A phenylalanine on a loop of the target, a hydrolyase, offers its aromatic ring at a site that also holds two prolines, a cysteine and several aspartates. The starting design, an 82-residue minibinder, meets this surface mainly with its second helix and two strands. Every structure here is a computed model, and every outcome is predicted from such models rather than measured.

Target sequence: MRRYDGLMTDNKGKGAIFDLDGTLLDSMGVWDQIDVDFLGRRGIEVPDDYMAKVSAMGFRDIAEYTIRRFGLSDTPEDLMDEWNRMAVRAYSTMVEAKPHAIEYVTRLKESGARLAIATTLPVELRGPAMDHVGMSGLFDVVCGIEAVDHVGKDRPDIYRHTAGRLGVEPDKCTVFEDLLEGVRSAKKAGMTVWAMHDDSSDRSWPVICDEADGVLFDFDQAPLSL

Starting binder: MIKRLPPSATRIPLEEALAAADEFSDSSKRTLEAFIRWIVRTAREEGYDPYELPPSIKAGVYKDSDGEYYVSVNGHHFRLFR

The predicted pose of the binder on its target:
């Protein structure tokens, strides 16, 4: 006996634009794990105050501080190179998709939506990450901030650029983001915005919830009709 | 997500919500755990009881008269399913 399933979601003419880190990828703890592994290889337990001490530093400043704090014989360039290699390894072998992310993206593709990535994740990490979690080939467009002169997500530039590449008007686009500045910038671009919860944004979460058009803890809760 | 909490829904302690967690589907358990992590972290950073959030944060775990559970964050409501 055939079940009635006469509702087929049709998203032709609609666009969905996804962030990677903290949205499709459960990746916001990567650098904490890199610190643990890096110092652990040197027989050093990460001190309780290390994360707080470096949290406001630039990448090179962290390297210089770490050398001085622990008396390392490495150069700052050696540390930065090692950390970058550890990041490539983490994204290519350990970072997983958020729950039901691939299922949701696949469902949207089947519904006729045009799909894009808008990310600050560097080119060298982006491909391996998408390959590892099995989402390569699902997107019509993949954009990084290099396409917009490295303008960050505190401005609408990457969202506008991405919609242009998709051939979809902003008011037909839905953006999925995890950071407050991304939510604000996508809305400024005229787009509908759904926020994915990530622990790294907990401090902003109440404001994110107020400003986003929808919020998610799991992609099972995501809108089927864009 | 649901538009409104049932009228019979009342806020419950986080400990009660955690005790019920194994009853829920994987997605609902994830929602509850993420919510509780967020609430506990916020309370620690702001120096208050997790159940006494500032007026700008309208959040909690709720249970209705039928025994159904909900997570609520600033007007976004999620029924927790078994």
């Amino acid at each position: 006996m055939r079940r009635y399933d006469g509702l087929m979601t049709d998203n032709k003419g609609k666009g969905a634009i996804f962030d990677l880190d903290g949205t499709l990828l459960d990746s916001m703890g990567v650098w904490d794990q890199i610190d643990v592994d890096f110092l652990g290889r040197r027989g050093i337990e990460v001190p309780d105050d290390y994360m707080a001490k470096v949290s406001a530093m630039g990448f090179r400043d962290i390297a210089e501080y770490t050398i001085r704090r622990f008396g390392l014989s490495d150069t700052p360039e050696d540390l930065m190179d090692e950390w970058n290699r550890m990041a490539v390894r983490a994204y290519s072998t350990m970072v997983e998709a958020k729950p039901h992310a691939i299922e949701y993206v696949t469902r949207l593709k089947e519904s006729g939506a045009r799909l894009a990535i808008a990310t600050t994740l560097p080119v060298e990490l982006r491909g391996p990450a998408m390959d590892h979690v099995g989402m390569s080939g699902l997107f019509d467009v993949v954009c990084g901030i290099e396409a917009v002169d490295h303008v960050g997500k505190d401005r609408p530039d990457i969202y506008r650029h991405t919609a242009g590449r998709l051939g979809v008007e902003p008011d037909k686009c839905t953006v999925f983001e995890d950071l407050l500045e991304g939510v604000r910038s996508a809305k400024k671009a005229g787009m509908t915005v759904w926020a994915m919860h990530d622990d790294s944004s907990d401090r902003s979460w109440p404001v994110i919830c107020d400003e986003a058009d929808g919020v998610l803890f799991d992609f099972d809760q995501a809108p089927l009709s864009l | 997500m649901i538009k409104r909490l049932p009228p019979s829904a009342t806020r419950i302690p986080l400990e009660e919500a955690l005790a019920a967690a194994d009853e829920f589907s994987d997605s609902s358990k994830r929602t509850l755990e993420a919510f509780i992590r967020w609430i506990v972290r916020t309370a620690r950073e702001e120096g208050y009881d997790p159940y006494e959030l500032p007026p700008s944060i309208k959040a909690g775990v709720y249970k209705d008269s039928d025994g159904e559970y909900y997570v609520s964050v600033n007007g976004h409501h999620f029924r927790l399913f078994r």

Each trial edits the incumbent, the best binder so far.

## Trial 1

Q: How do A34G, in helix 2, and I57M, in a loop, fare?

A: Predicted affinity is lower. Binder A34 rests against target F217, while glycine only grazes that ring and target H197. Neither residue at 57 makes a steady target contact. The lost methyl group is a plausible cause, though the edits are not separated.

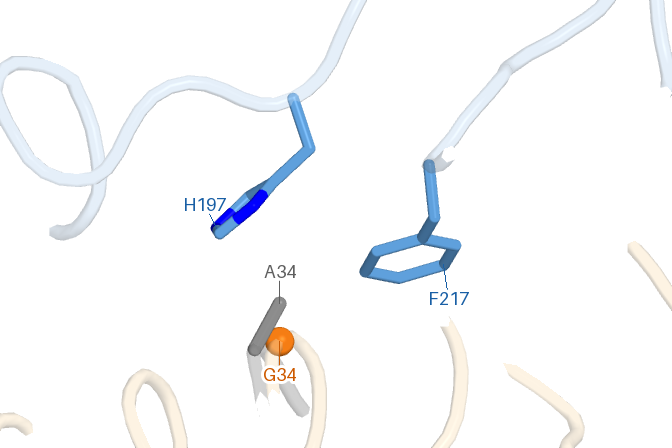
A34G, with the old side chain in gray, the new residue in orange, and target H197 and F217 in blue. Dashes in these pictures mark polar contacts in a single prediction; the text goes by what most predictions agree on, which may be fewer bonds.

## Trial 2

Q: What comes of W38T and R41H, both in helix 2?

A: They are expected to hurt. Binder W38 lies against target D202, W205 and P206 and hydrogen-bonds to the D202 backbone, while binder R41 bonds to the target D199 backbone. The variant cannot be placed reliably, but shorter side chains probably miss these partners.

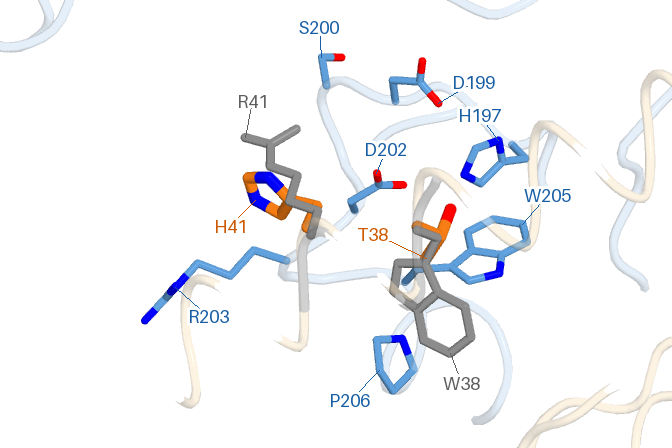
W38T and R41H, overlaid on the incumbent's pose, near target D199, D202, W205 and P206.

## Trial 3

Q: What if helix 2 takes A34P and R37E?

A: Predicted affinity is far lower. In the incumbent, A34 touches target F217 and R37 forms a salt bridge with target D199. No dependable pose emerges for the variant. Proline may distort the helix, and glutamate may repel the aspartate.

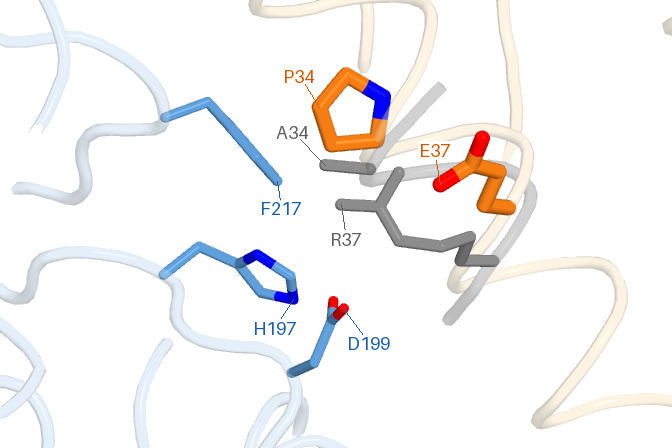
A34P and R37E beside target H197, D199 and F217.

## Trial 4

Q: How does helix 2 respond to R30H with W38I?

A: The pair is expected to hurt badly. Binder R30 leans on target P99 and pairs with D218, while W38 covers target W205 and P206. The new contacts are uncertain, but isoleucine has neither tryptophan's broad ring nor its hydrogen-bond donor, which may contribute.

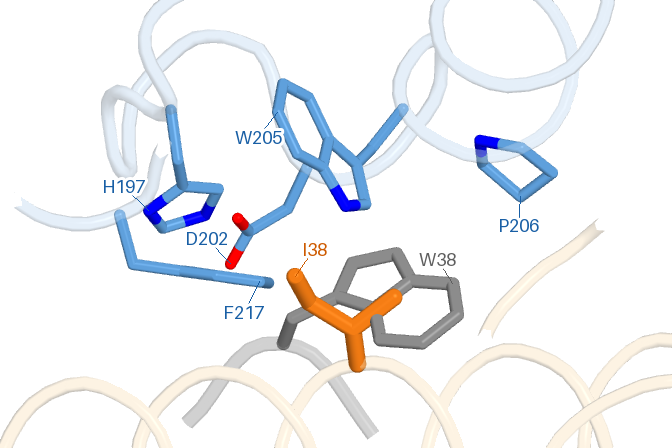
W38I near target D202, W205 and P206.

## Trial 5

Q: What do S27D and R41H do in helix 2?

A: They leave predicted affinity much lower, with no trustworthy pose. Binder S27 sits just within reach of target D218 and D220, so an aspartate there may be repelled. Histidine may also lose R41's bond to the target D199 backbone.

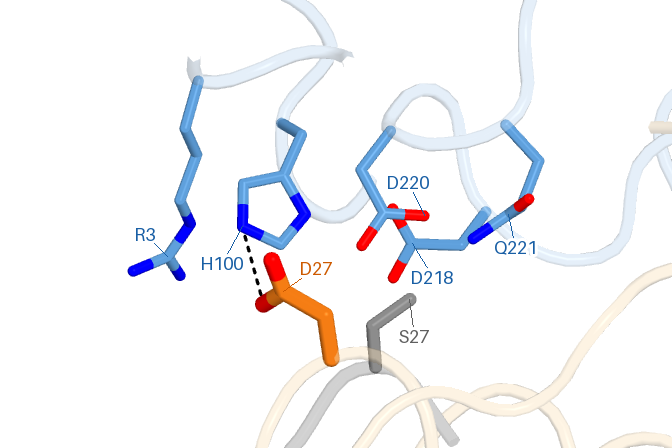
S27D beside target D218, D220 and Q221.

## Trial 6

Q: What about V73I in strand 2 with F78Q in strand 3?

A: Predicted affinity is far lower. Binder V73 contacts target C209, and F78 nestles against target V215, F217 and Q221. The variant's placement is unresolved, but polar glutamine plausibly suits this largely hydrophobic patch poorly.

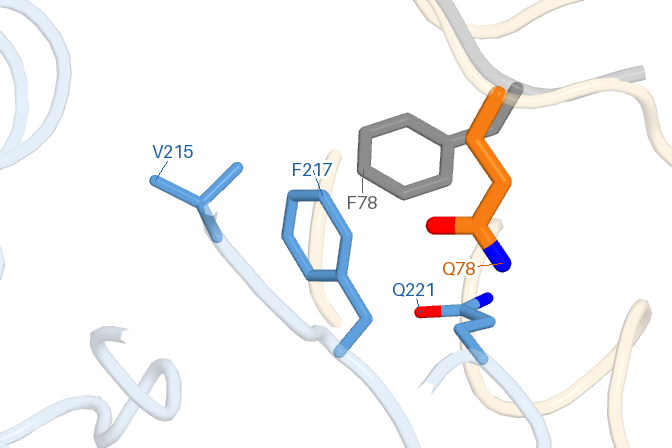
F78Q, overlaid on the incumbent's pose, with target V215, F217 and Q221.

## Trial 7

Q: What does R30I do alone in helix 2?

A: It is expected to help, and it is carried forward. Isoleucine gives up the salt bridge to target D218 but stays against P99, and binder F35 gains contact with target F217. A nonpolar fit beside the proline appears to be worth more than the charge pair.

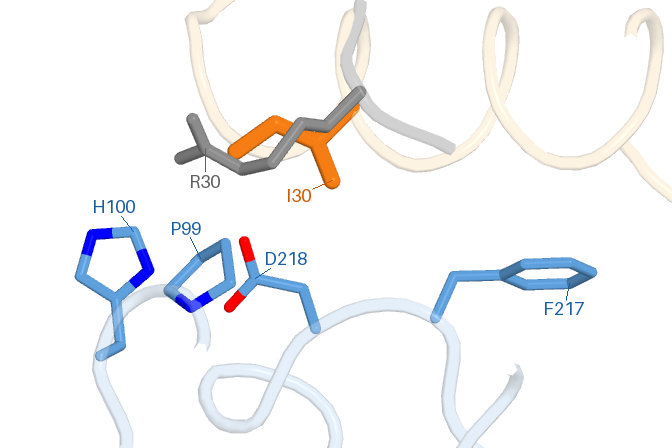
R30I with target P99, H100, F217 and D218.

## Trial 8

Q: How does W38T in helix 2 combine with V73I in strand 2?

A: Predicted affinity is much lower. The incumbent's W38 spans target D202, W205 and P206, and its V73 now touches both C209 and F217. The variant has no reliable pose, so lost ring contact at 38 and crowding at 73 are only possibilities.

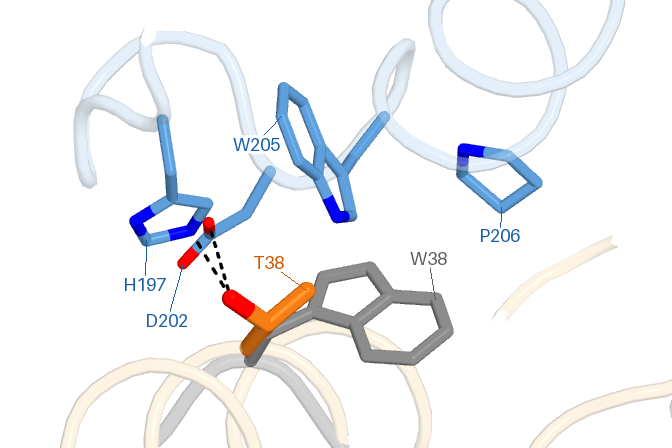
W38T near target H197, D202, W205 and P206.

## Trial 9

Q: What follows from I30T and A34L in helix 2?

A: Together they are expected to hurt greatly. T30 still meets target P99 and L34 still meets F217, but binder R41 loses its contacts with target D199 and D202. Binder S27 also switches its hydrogen bond from target D218 to D220. The bulkier leucine may be shifting the helix.

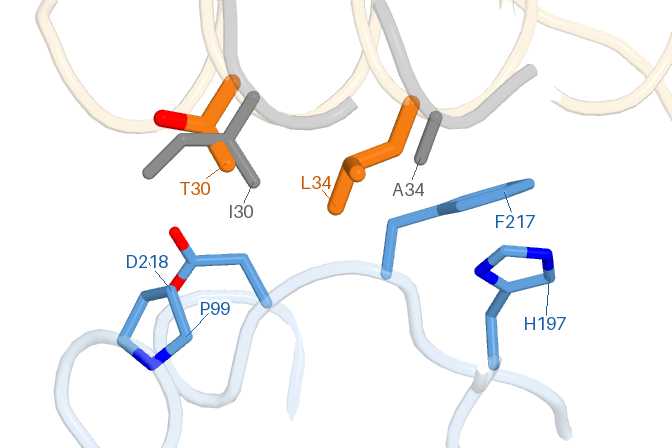
I30T and A34L with target P99, H197, F217 and D218.

## Trial 10

Q: What if helix 2 carries A34Q and R41N?

A: Predicted affinity is far lower, and the pose is uncertain. Glutamine puts a long polar group where alanine meets target F217. Asparagine, short and neutral, probably cannot replace binder R41, which in this incumbent bonds to the target D199 backbone and forms a salt bridge with D202.

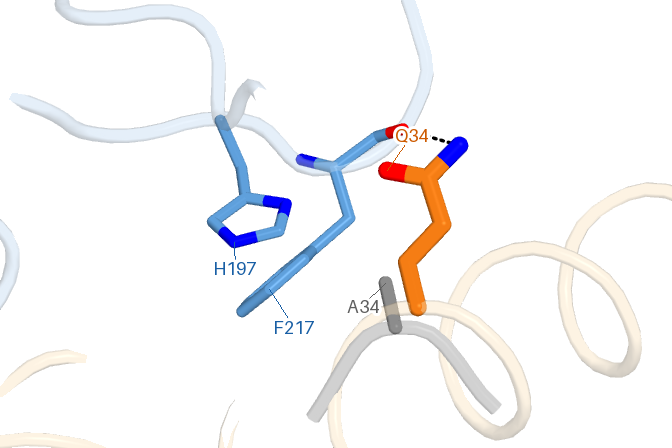
A34Q beside target H197 and F217.

## Trial 11

Q: What is the effect of F78Y in strand 3?

A: This single edit is expected to hurt severely. Phenylalanine fits against target V215, F217 and Q221, whereas tyrosine yields no convincing complex. Its added hydroxyl may lack room or a hydrogen-bond partner.

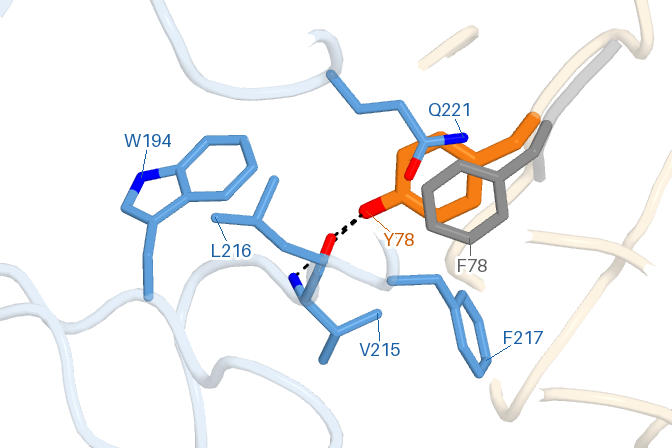
F78Y among target W194, V215, F217 and Q221.

## Trial 12

Q: How do T31I and W38F fare in helix 2?

A: Predicted affinity is much lower, and the new contacts are unresolved. Binder T31 touches target F217 and hydrogen-bonds to Q221, while W38 bonds to the target D202 backbone. Neither replacement side chain can form a hydrogen bond, which may explain the drop.

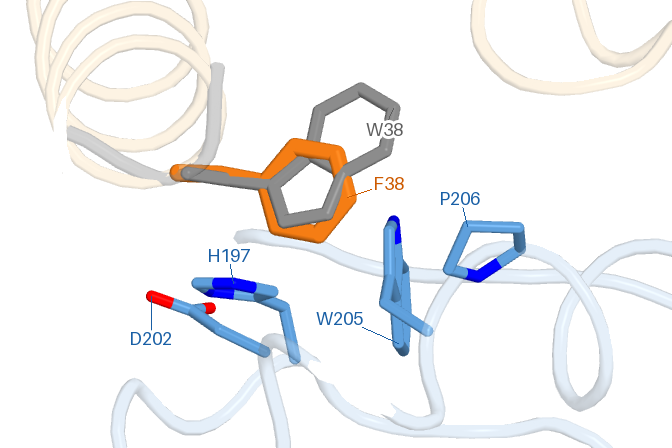
W38F near target D202, W205 and P206.

## Trial 13

Q: What about I30V in helix 2 with V71L in strand 2?

A: They are expected to hurt a great deal. Valine only brushes target P99, where isoleucine sits firmly. Leucine makes fuller contact with target F217 than V71 does, and binder N74 gains contact with target C209. Looser packing at 30 or crowding at 71 may outweigh these gains.

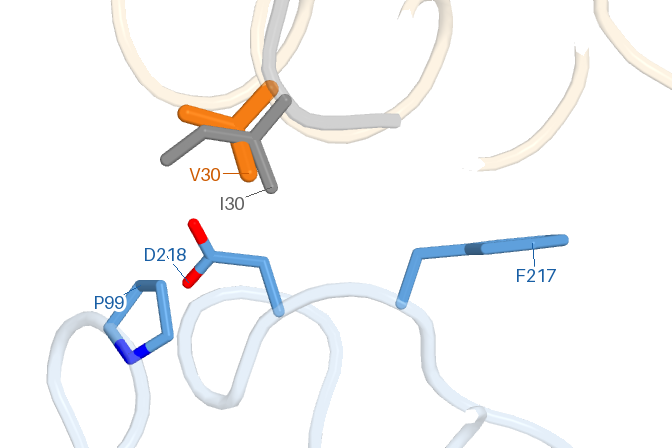
I30V beside target P99, F217 and D218.

## Trial 14

Q: What results from T31N in helix 2 and V73A in strand 2?

A: Predicted affinity is far lower, with no settled pose. Both original residues touch target F217, with T31 also reaching Q221 and V73 reaching C209. Both edits remove branching methyl groups, probably thinning the packing around the ring.

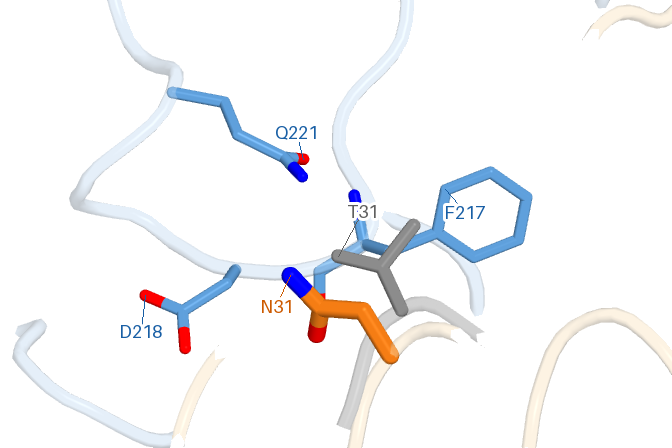
T31N, overlaid on the incumbent's pose, with target F217, D218 and Q221.

## Trial 15

Q: What does W38H do by itself in helix 2?

A: It is expected to hurt sharply, and the variant cannot be positioned with confidence. Histidine is aromatic and can donate a hydrogen bond, so tryptophan's larger size seems important for spanning target D202, W205 and P206.

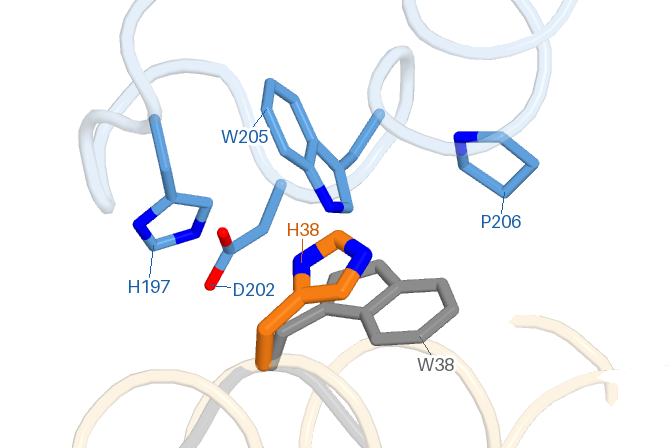
W38H, overlaid on the incumbent's pose, near target D202, W205 and P206.

## Trial 16

Q: How do the loop edits M1Q and Y51D turn out?

A: Predicted affinity is higher, and both join the incumbent. Binder M1 lies against target W194, while glutamine only skims W194 and V215. Position 51 has no lasting target contact before or after. The contacts do not explain the gain.

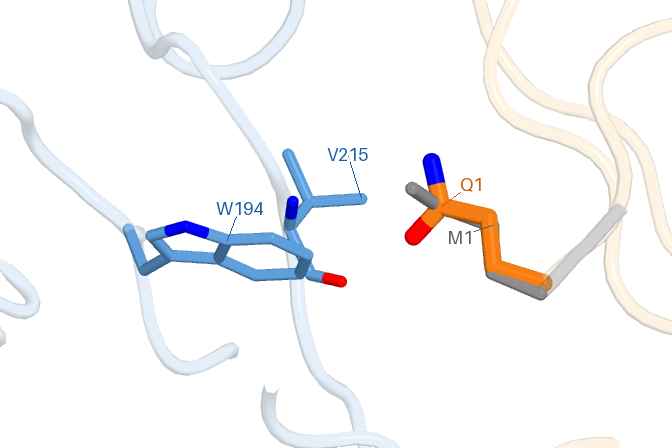
M1Q beside target W194 and V215.

## Trial 17

Q: What comes of N74Q in a loop with F78I in strand 3?

A: The pair is expected to help, and both edits are kept. Q74 retains the hydrogen bond to target D210 and trades one to the P206 backbone for packing against P206 and C209. I78 keeps target F217 but loses V215 and Q221. Binder Q1, S27 and R37 also settle against target W194, D220 and D199, respectively. The binder may seat more closely, though neither edit can be credited alone.

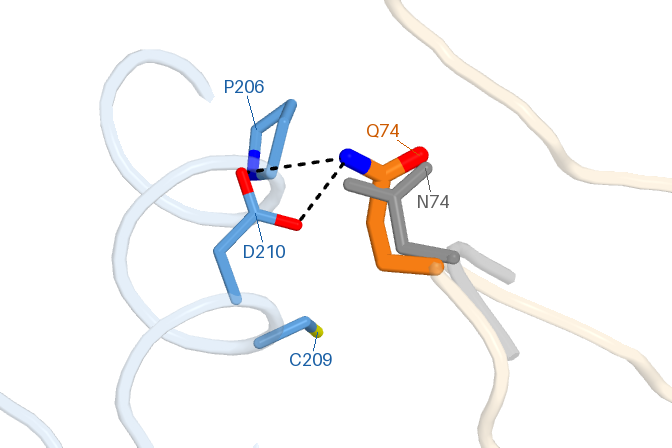
N74Q with target P206, C209 and D210.

## Trial 18

Q: What is the effect of F35V in helix 2?

A: Predicted affinity is far lower. Binder F35 presses on target F217, and the valine variant has no dependable pose. Valine is probably too short to reach the ring, or supports the binder's own fold less well.

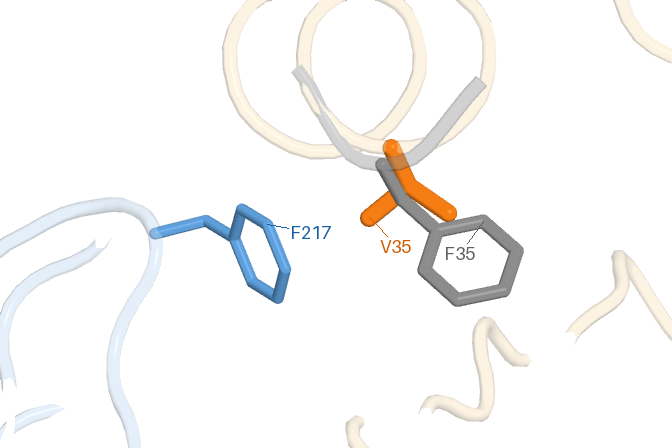
F35V beside target F217.

## The resulting design

The best design comes from trial 17 and carries M1Q, R30I, Y51D, N74Q and F78I. Its predicted affinity is far higher than the starting design's, and its interface is modelled with confidence.

Final binder: QIKRLPPSATRIPLEEALAAADEFSDSSKITLEAFIRWIVRTAREEGYDPDELPPSIKAGVYKDSDGEYYVSVQGHHIRLFR

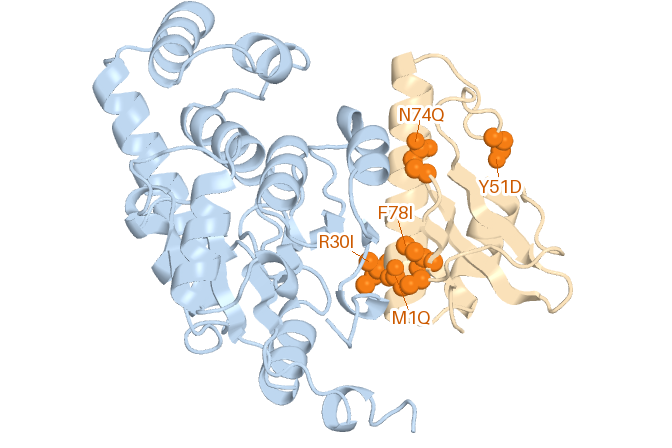
The final complex, with the target in pale blue, the binder in pale orange, and side chains that differ from the start as orange spheres.

## What this target wants

The predictions favor a snug, mostly nonpolar collar around target F217, formed by binder T31, A34, F35, V73 and I78, with I30 against target P99. They prefer alanine at 34, phenylalanine over valine at 35, and a hydrophobic side chain without a polar tip at 78. Position 38 calls for tryptophan across target D202, W205 and P206.

Around these, the favored design matches charges and hydrogen bonds. Binder R37 and R41 face target D199 and D202, binder E45 pairs with target R203, and binder Q74 and H76 bond to target D210 and the C209 backbone, respectively.

Single edits argue most directly against valine at 35, histidine at 38 and tyrosine at 78. Paired edits suggest, less firmly, avoiding glycine, proline or extra bulk at 34, shorter side chains at 30 and 41, and acidic residues at 27 or 37, opposite the target's aspartates.